Editing an antibody Fv against Glossina Sen15

The target was a tRNA-splicing endonuclease subunit Sen15 domain-containing protein from Glossina.

Target sequence: MNFITMLKDFQSMGCTDQSKCAVACRVYMDLVEDKRYTDIKKIFDENLNIIYLKSQFSTTGLVTILPTLDCQEVDFQLIEQLQSKNENKSLTLAICDTSSNILYYKLTNGFVEKT

Starting Fv, numbered sequentially along each chain: VH: QVQLQESGPGLVKPSETLSLTCTVSGGSVTDSRYFWGWIRQPPGKGLEWIGSIKNGEDTYYNPSLKSRVTISVDTSKNQFSLKMNSMTAADTAVYYCARASGLYEYSPGLKVTVYFLYWGQGTLVTVSS VL: QSALTQPPSVSGAPGQRVAISCTGSSANIGGGYSVHWYQQLPRTAPKLLIYGNDVRPSGVPDRFSGSQSGTSASLVITGLQPEDEADYFCQSRGPGENTAVFGTGTKVTVL

This is the structural model for those sequences.
């Protein structure tokens, strides 16, 4: 999987923030190469100006992944909007540092679980 | 804090042209992130999307209405407008202006839907002789 | 353009769960296009309730939730309250790029 080729998919959705595109692409490739996630949808919300990912992860339900730089402030209103009461849906933060390391934090009922 | 307000005549004669204006406050009609749209609702019935404009010139219309609808922007007044020709009694409805945003999905191929976050209060237009 | 199909009405008692279906085709919902939901209280403009199948705008209570499967979508209201009595419309992609089509509408009655 080539990073530059995949980055074009994220840019083609209309997001003009190149940092968001790059972080989302980096997280996407990590998820695909780990082979834990399949059928990942790449989504750009023009109003919120965010990129996020959705995957149907086996029988555990729908997983929403929000790519984020570690230097960015956590937007709790955004998290509340993306988070679901439904046990078959979950929200995970994917925090990417300046060295391109990614840590995943599953959000469950106001608690964060490192994964 | 974006607010939208429709203005225009409440009564139109058959065969005449409806002209409605939506005034935008708390935001700019030139903001490239948004579509500026018109939706109507006949009394007691459902919602019908009429059309939208983006970037002041990219227009998108309901195919069933396209032949008689024009949507335009007046940047100096921070307004966008609807003109609808050849009005009939079937066009009697509440007309709403609304601001929409795109939701863009890539899986594979680009797929777009628009969603309408902010709405005007609506204005009733009656077509009667 | 053909509307998305919704039941004309559903009802429930306070505290109960109701679900509203929205049925499209392979050209819209079944083609992977997201569904949006609007609440319309009497004599008011529609209000965005859910978009992107399952995203709640700021200020919408978490008792509202959405899902999509196949050519259909569903809006679920749990803990039904008297103020939820309204008309509900789904909406998705219409016949072309950047277009829209609404559902036929569902009246929710709180008993």
């Amino acid at each position: 999987m080539n990073f530059i080729t995949m980055l074009k998919d994220f840019q083609s959705m209309g997001c003009t923030d190149q940092s968001k595109c790059a972080v989302a692409c980096r997280v996407y490739m990590d998820l695909v190469e780990d082979k834990r996630y399949t059928d990942i949808k790449k989504i750009f919300d023009e109003n919120l100006n965010i990129i996020y990912l959705k995957s149907q992860f086996s029988t555990t339900g729908l997983v929403t992944i929000l790519p984020t730089l570690d230097c960015q402030e956590v937007d709790f209103q955004l998290i509340e909007q993306l988070q679901s009461k439904n046990e078959n849906k979950s929200l995970t933060l994917a925090i990417c540092d300046t060295s391109s390391n990614i840590l995943y934090y599953k959000l469950t009922n106001g608690f964060v679980e490192k994964t | 804090q974006v607010q939208l307000q429709e203005s225009g005549p409440g009564l139109v004669k058959p065969s005449e042209t409806l002209s409605l204006t939506c005034t935008v406050s708390g935001g700019s009609v030139t903001d490239s992130r948004y579509f500026w749209g018109w939706i109507r609702q006949p009394p007691g019935k459902g919602l019908e999307w009429i059309g939208s404009i983006k970037n002041g010139e990219d227009t998108y219309y309901n195919p069933s209405l396209k032949s008689r609808v024009t949507i335009s922007v007046d940047t100096s007044k921070n307004q966008f407008s609807l003109k609808m020709n050849s009005m009939t009694a079937a066009d009697t409805a509440v007309y709403y202006c609304a601001r929409a945003s795109g939701l863009y999905e890539y899986s594979p191929g680009l797929k777009v839907t628009v969603y309408f976050l902010y709405w005007g209060q609506g204005t009733l237009v009656t077509v009667s002789s | 353009q053909s509307a998305l199909t919704q039941p004309p009405s559903v009802s429930g008692a306070p505290g109960q769960r109701v679900a509203i279906s929205c049925t499209g085709s392979s050209a819209n919902i079944g083609g992977g296009y997201s569904v949006h939901w609007y609440q319309q209280l009497p004599r008011t403009a529609p209000k965005l309730l859910i978009y992107g199948n399952d995203v709640r705008p700021s200020g919408v209570p978490d008792r509202f939730s959405g899902s999509q499967s196949g050519t259909s979508a569903s809006l679920v209201i749990t803990g039904l309250q008297p103020e939820d009595e309204a008309d509900y419309f789904c909406q998705s992609r219409g016949p072309g790029e950047n277009t829209a089509v609404f559902g036929t509408g569902t009246k929710v009655t709180v008993l």

All structures and binding effects described here were computed, not measured.

Step 1 combined heavy-chain L103N and L117H with light-chain D54W and was predicted to bind far worse than the starting design. No reliable complex emerged. In CDR-H3, L103 had packed against target I43 and D45, while L117 only grazed target N47. In CDR-L2, D54 had formed salt bridges with target K54 and K89. Losing either the hydrophobic packing or the charge pairing could have been responsible.

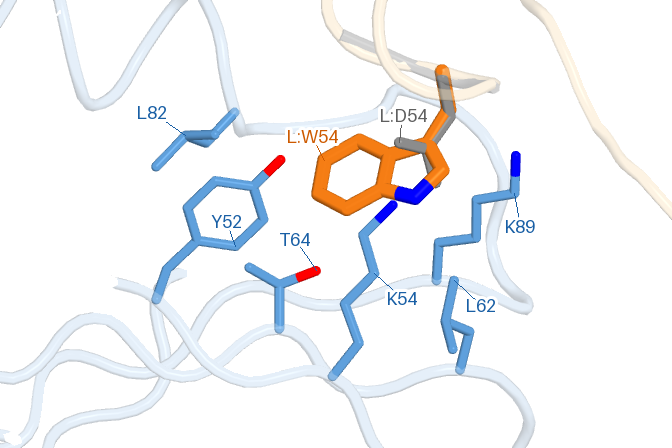
Light-chain D54W near target K54 and K89, overlaid on the earlier pose, with the old side chain gray, the new one orange and target residues blue. Throughout, dashed lines are the polar contacts of just the one model drawn; the text counts only contacts that most of the models share.

Step 2, heavy-chain E57R, improved predicted binding. Neither residue at this CDR-H2 position touched the target consistently, so the contacts did not explain the gain. This variant became the current lead.

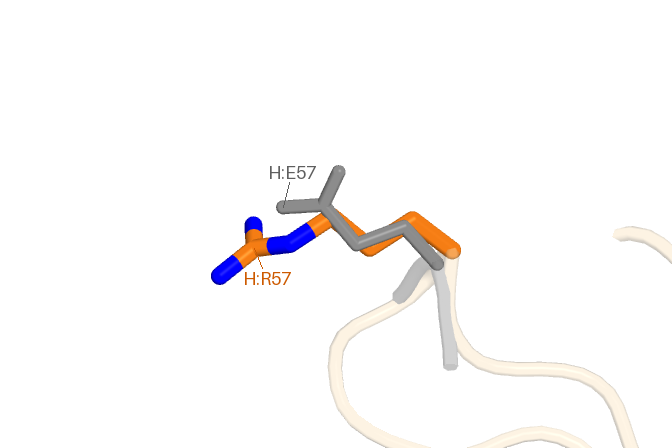
Heavy-chain E57R, with no target residue close enough to draw.

Step 3 paired heavy-chain S107A with Y115G and was expected to reduce affinity sharply. The Fv could no longer be placed with confidence. Both positions lie in CDR-H3, where S107 had rested against target K41 and Y115 had hydrogen-bonded to target D45. Glycine removes both the ring and its hydroxyl, making it the more drastic edit, although the pair could not be separated here.

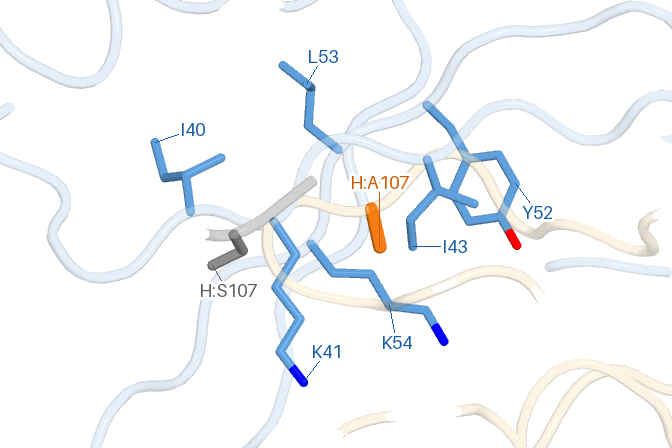
Heavy-chain S107A near target K41 and I43, overlaid on the earlier pose.

Step 4 made heavy-chain S107T and Y115G together with light-chain R56K, and predicted binding was greatly reduced. The binding mode was uncertain. R56, in CDR-L2, had hydrogen-bonded to the backbones of target Q81 and Q83. Sharing Y115G with the previous step cast suspicion on the loss of that tyrosine, without clearing the other edits.

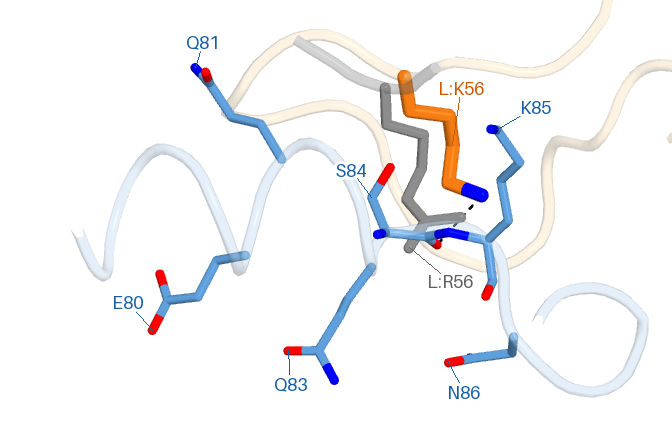
Light-chain R56K near target Q81 and Q83.

Step 5, light-chain R93K, left predicted binding essentially unchanged. This CDR-L3 position made no lasting target contact with either basic side chain, consistent with a neutral exchange. The edit was not kept.

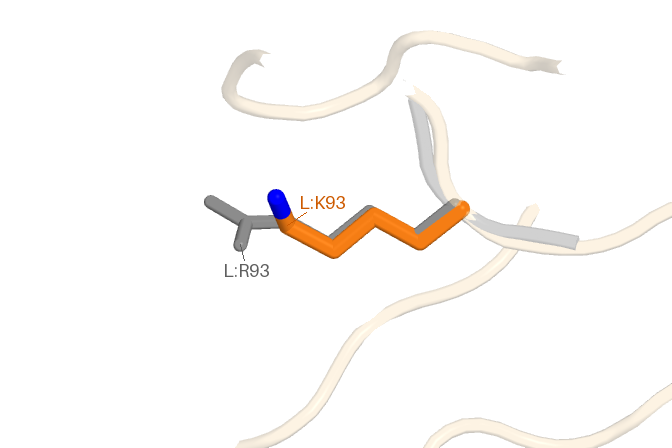
Light-chain R93K, with no target residue within drawing range.

With heavy-chain F35L in step 6, the Fv was predicted to bind worse. The CDR-H1 phenylalanine had only brushed target E46, and leucine made no stable contact. Heavy-chain Y106 also lost its hydrogen bond to target D9, suggesting that the ring helped indirectly by supporting the binding loops.

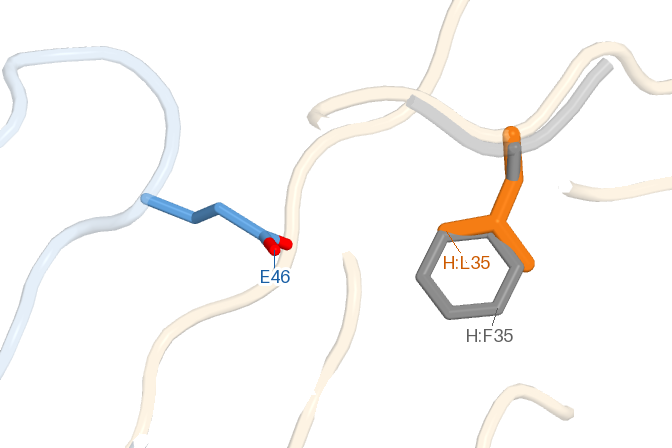
Heavy-chain F35L beside target E46.

Step 7 introduced heavy-chain L103T alone and was predicted to bind much worse. No dependable pose remained. Leucine had covered I43 and D45 on a target strand, and the shorter, more polar threonine probably could not fill that space. This suggested that L103N might have been enough to explain step 1.

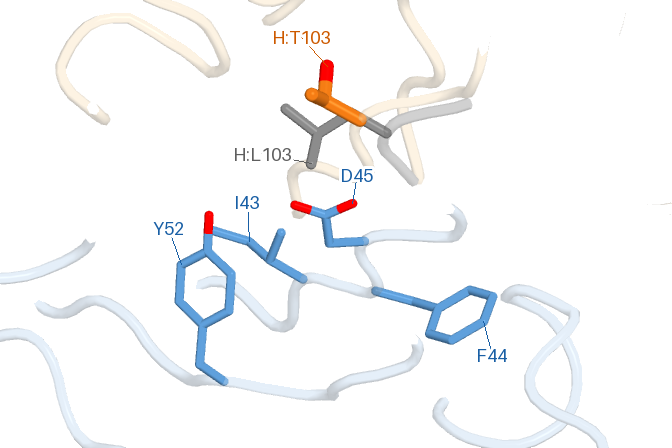
Heavy-chain L103T near target I43 and D45, overlaid on the earlier pose.

In step 8, heavy-chain S101T, Y115F and L117Q greatly reduced predicted binding. The modelled complex was unreliable. Within CDR-H3, S101 had packed on target N47, with L117 at the fringe of that residue. Phenylalanine kept the ring at position 115 but lacked the hydroxyl needed to bond with target D45. That loss was a plausible cause, though it was not isolated.

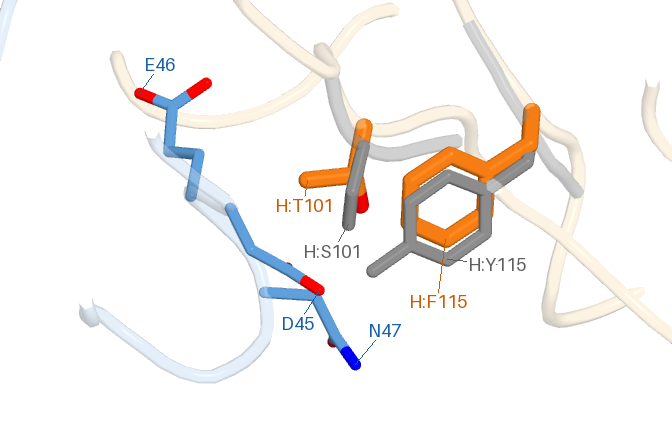
Heavy-chain S101T and Y115F near target D45, E46 and N47.

Step 9 combined heavy-chain Y106L and L110Y with light-chain R56G and was expected to reduce affinity severely. No convincing docked arrangement was found. In CDR-H3, Y106 had hydrogen-bonded to target D9, packed on D9, M13 and K42, and paired with the K42 backbone. L110 had also touched target M13. Leucine at 106 offered no polar partner for D9, tyrosine at 110 might have crowded M13, and glycine might have loosened CDR-L2.

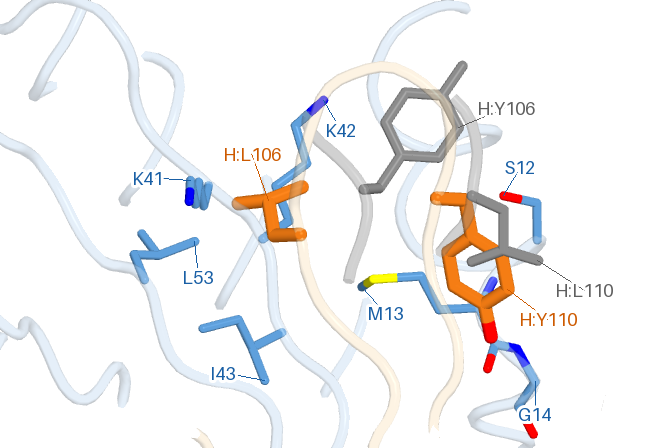
Heavy-chain Y106L and L110Y near target M13 and K42, overlaid on the earlier pose.

Step 10 was heavy-chain S101Y, and predicted binding stayed about the same. Tyrosine packed on target E46 as well as N47, but heavy-chain R33 lost its contact with E46 and heavy-chain R99 lost its hydrogen bond to N47. The gain and losses apparently cancelled, and the current lead stood.

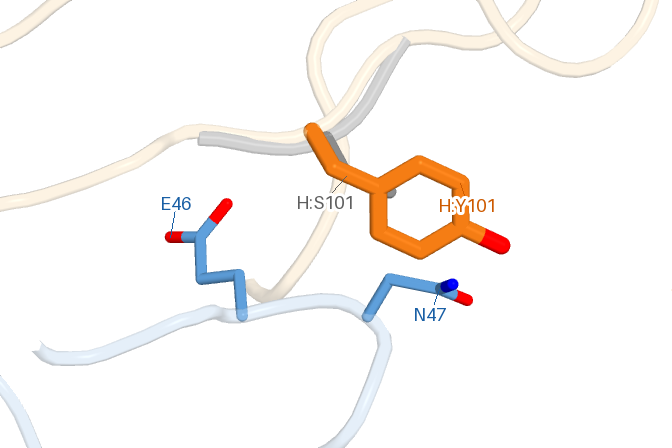
Heavy-chain S101Y beside target E46 and N47.

Heavy-chain S107A and light-chain D54E, made together in step 11, reduced predicted binding. Alanine still touched target K41, and glutamate preserved the salt bridges to target K54 and K89. Elsewhere, however, heavy-chain Y106 lost its hydrogen bond to target D9, and light-chain R56 lost its backbone pairing with target Q81. Either edit might have shifted the fit. Because S107A was compatible with a defined pose here, Y115G became the likelier cause in step 3.

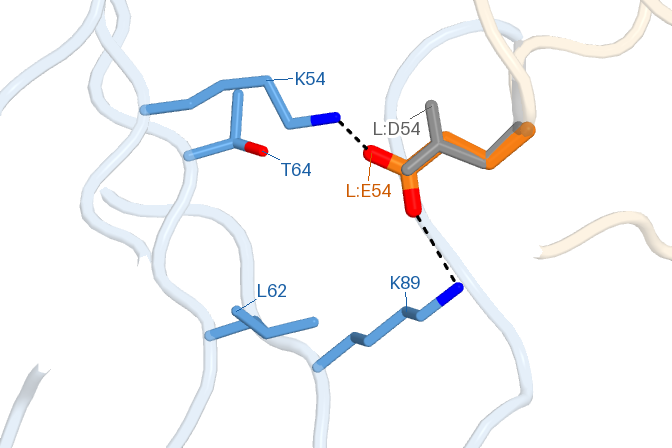
Light-chain D54E near target K54 and K89.

Step 12 made light-chain Y51W, V55F and R56K and was predicted to bind far worse. The Fv had no well-defined placement. Framework Y51 had packed on and hydrogen-bonded to target D45, while V55 in CDR-L2 lay against Q81 and L82 of a target helix. Larger rings might have crowded these sites, and the bonds from Y51 and R56 were also at risk. No single edit could be blamed.

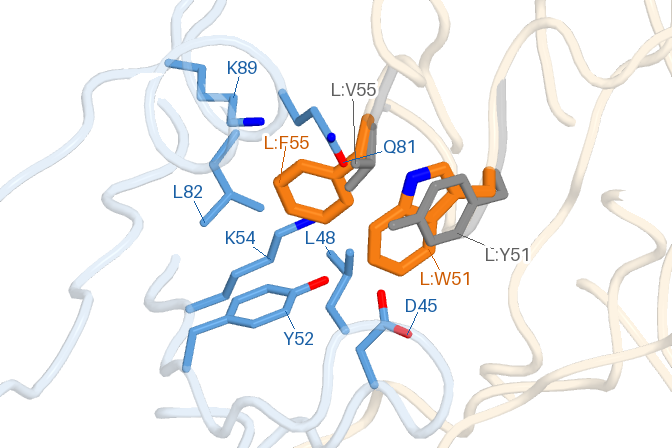
Light-chain V55F and Y51W near target D45, Q81 and L82, overlaid on the earlier pose.

Step 13 joined heavy-chain G102R and E105V with light-chain R93K and was expected to enhance affinity. In CDR-H3, R102 kept glycine's backbone pairing with target E46 and added packing and a salt bridge to that residue. V105 retained the contact with target I43 but gave up the one with K41. Valine suits both an extended strand and an isoleucine neighbour. Elsewhere in the heavy chain, Y34 gained a hydrogen bond to target N47, Y104 reached target G14, and Y115 packed on target D45. Light-chain K93 made no steady contact and had been neutral alone, so the heavy-chain pair probably supplied the benefit. All three edits entered the current lead.

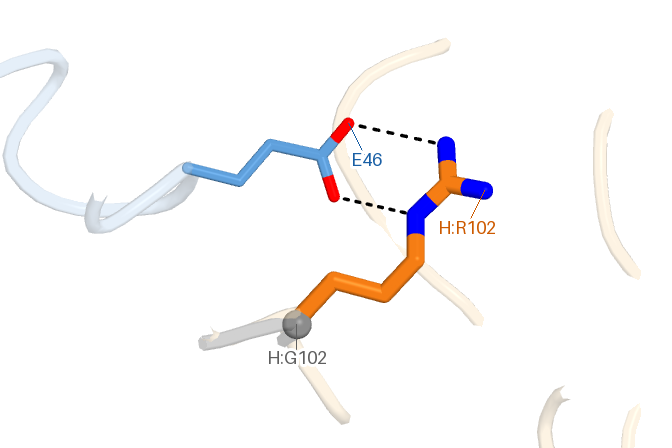
Heavy-chain G102R beside target E46.

Step 14, heavy-chain A100G with Y106K, was predicted to bind better. K106 replaced tyrosine's hydrogen bond to target D9 with a salt bridge, while still packing on D9 and M13 and pairing with the K42 backbone. Its packing on target K42 was lost, as was the contact between heavy-chain L110 and target M13. Unlike the leucine of step 9, lysine offered a charged tip as well as a hydrocarbon stem, which plausibly suited this patch. Position 100 made no steady target contact, but glycine could have altered the CDR-H3 conformation. Both edits were carried into the current lead.

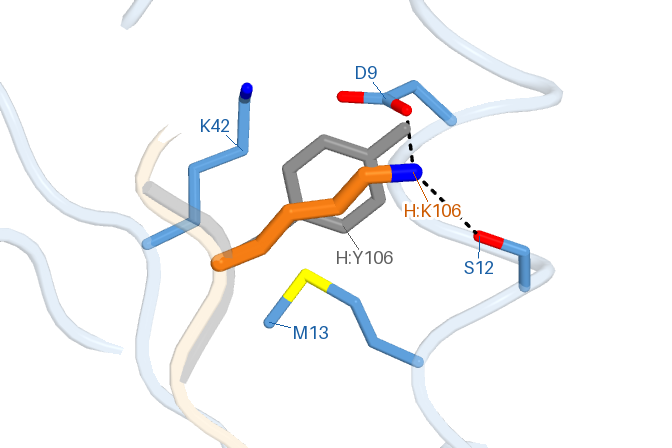
Heavy-chain Y106K near target D9, M13 and K42.

In step 15, heavy-chain L103S was expected to reduce affinity greatly. The complex could not be modelled with confidence. Like asparagine and threonine, serine is polar and lacks leucine's hydrophobic bulk, so it probably left target I43 and D45 poorly covered. The edit was discarded.

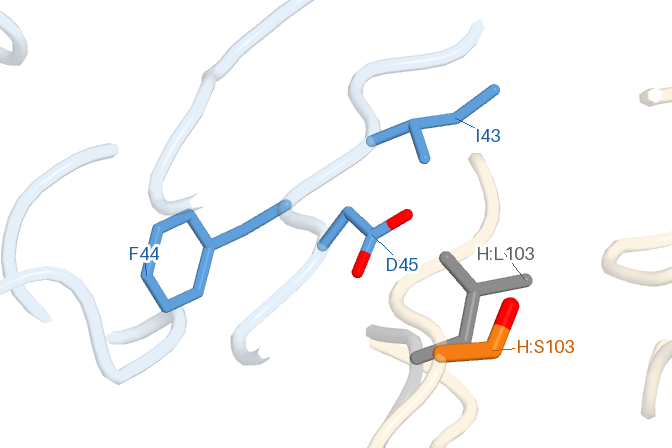
Heavy-chain L103S near target I43, F44 and D45, overlaid on the earlier pose.

The best design was the one from step 14, carrying heavy-chain E57R, A100G, G102R, E105V and Y106K and light-chain R93K. It had a confidently modelled interface and was predicted to bind far better than the starting Fv.

Final sequence: VH: QVQLQESGPGLVKPSETLSLTCTVSGGSVTDSRYFWGWIRQPPGKGLEWIGSIKNGRDTYYNPSLKSRVTISVDTSKNQFSLKMNSMTAADTAVYYCARGSRLYVKSPGLKVTVYFLYWGQGTLVTVSS VL: QSALTQPPSVSGAPGQRVAISCTGSSANIGGGYSVHWYQQLPRTAPKLLIYGNDVRPSGVPDRFSGSQSGTSASLVITGLQPEDEADYFCQSKGPGENTAVFGTGTKVTVL

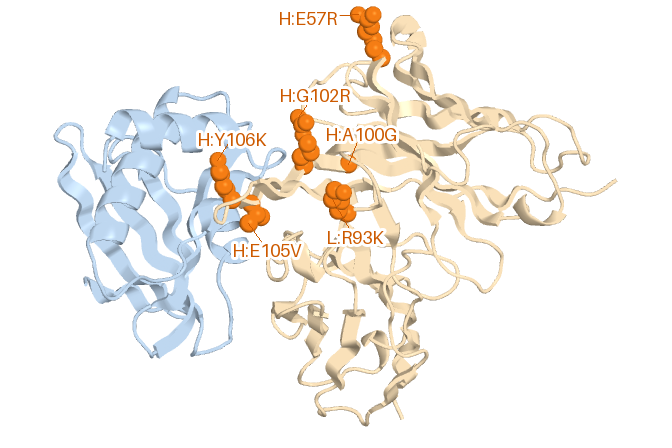
The whole final complex, with the target pale blue, the binder pale orange and side chains that differ from the start shown as orange spheres.

Overall, the predictions favored a CDR-H3 running alongside target K42 to E46, with backbone hydrogen bonds from heavy-chain positions 102, 104 and 106. Along this stretch they favored leucine at 103 against target I43 and D45, and accommodated valine at 105 against I43. The unedited Y104 covered target M13, G14 and F44. At either end, basic side chains paired with target acids, heavy-chain R102 with E46 and K106 with D9, although each arrived with other edits.

Around that core, the favored designs kept heavy-chain Y115 and light-chain Y51 as hydrogen-bond donors to target D45, and heavy-chain Y34 and R99 as partners for target N47. In the light chain they retained acidic D54 facing target K54, compact V55 against target Q81 and L82, and R56 along the target backbone. The predictions argued most clearly against small polar residues at heavy-chain 103, and also against trimming heavy-chain F35 to leucine. On evidence from combined edits only, they disfavored removing the heavy-chain Y115 hydroxyl, replacing light-chain R56, or enlarging light-chain positions 51, 54 and 55.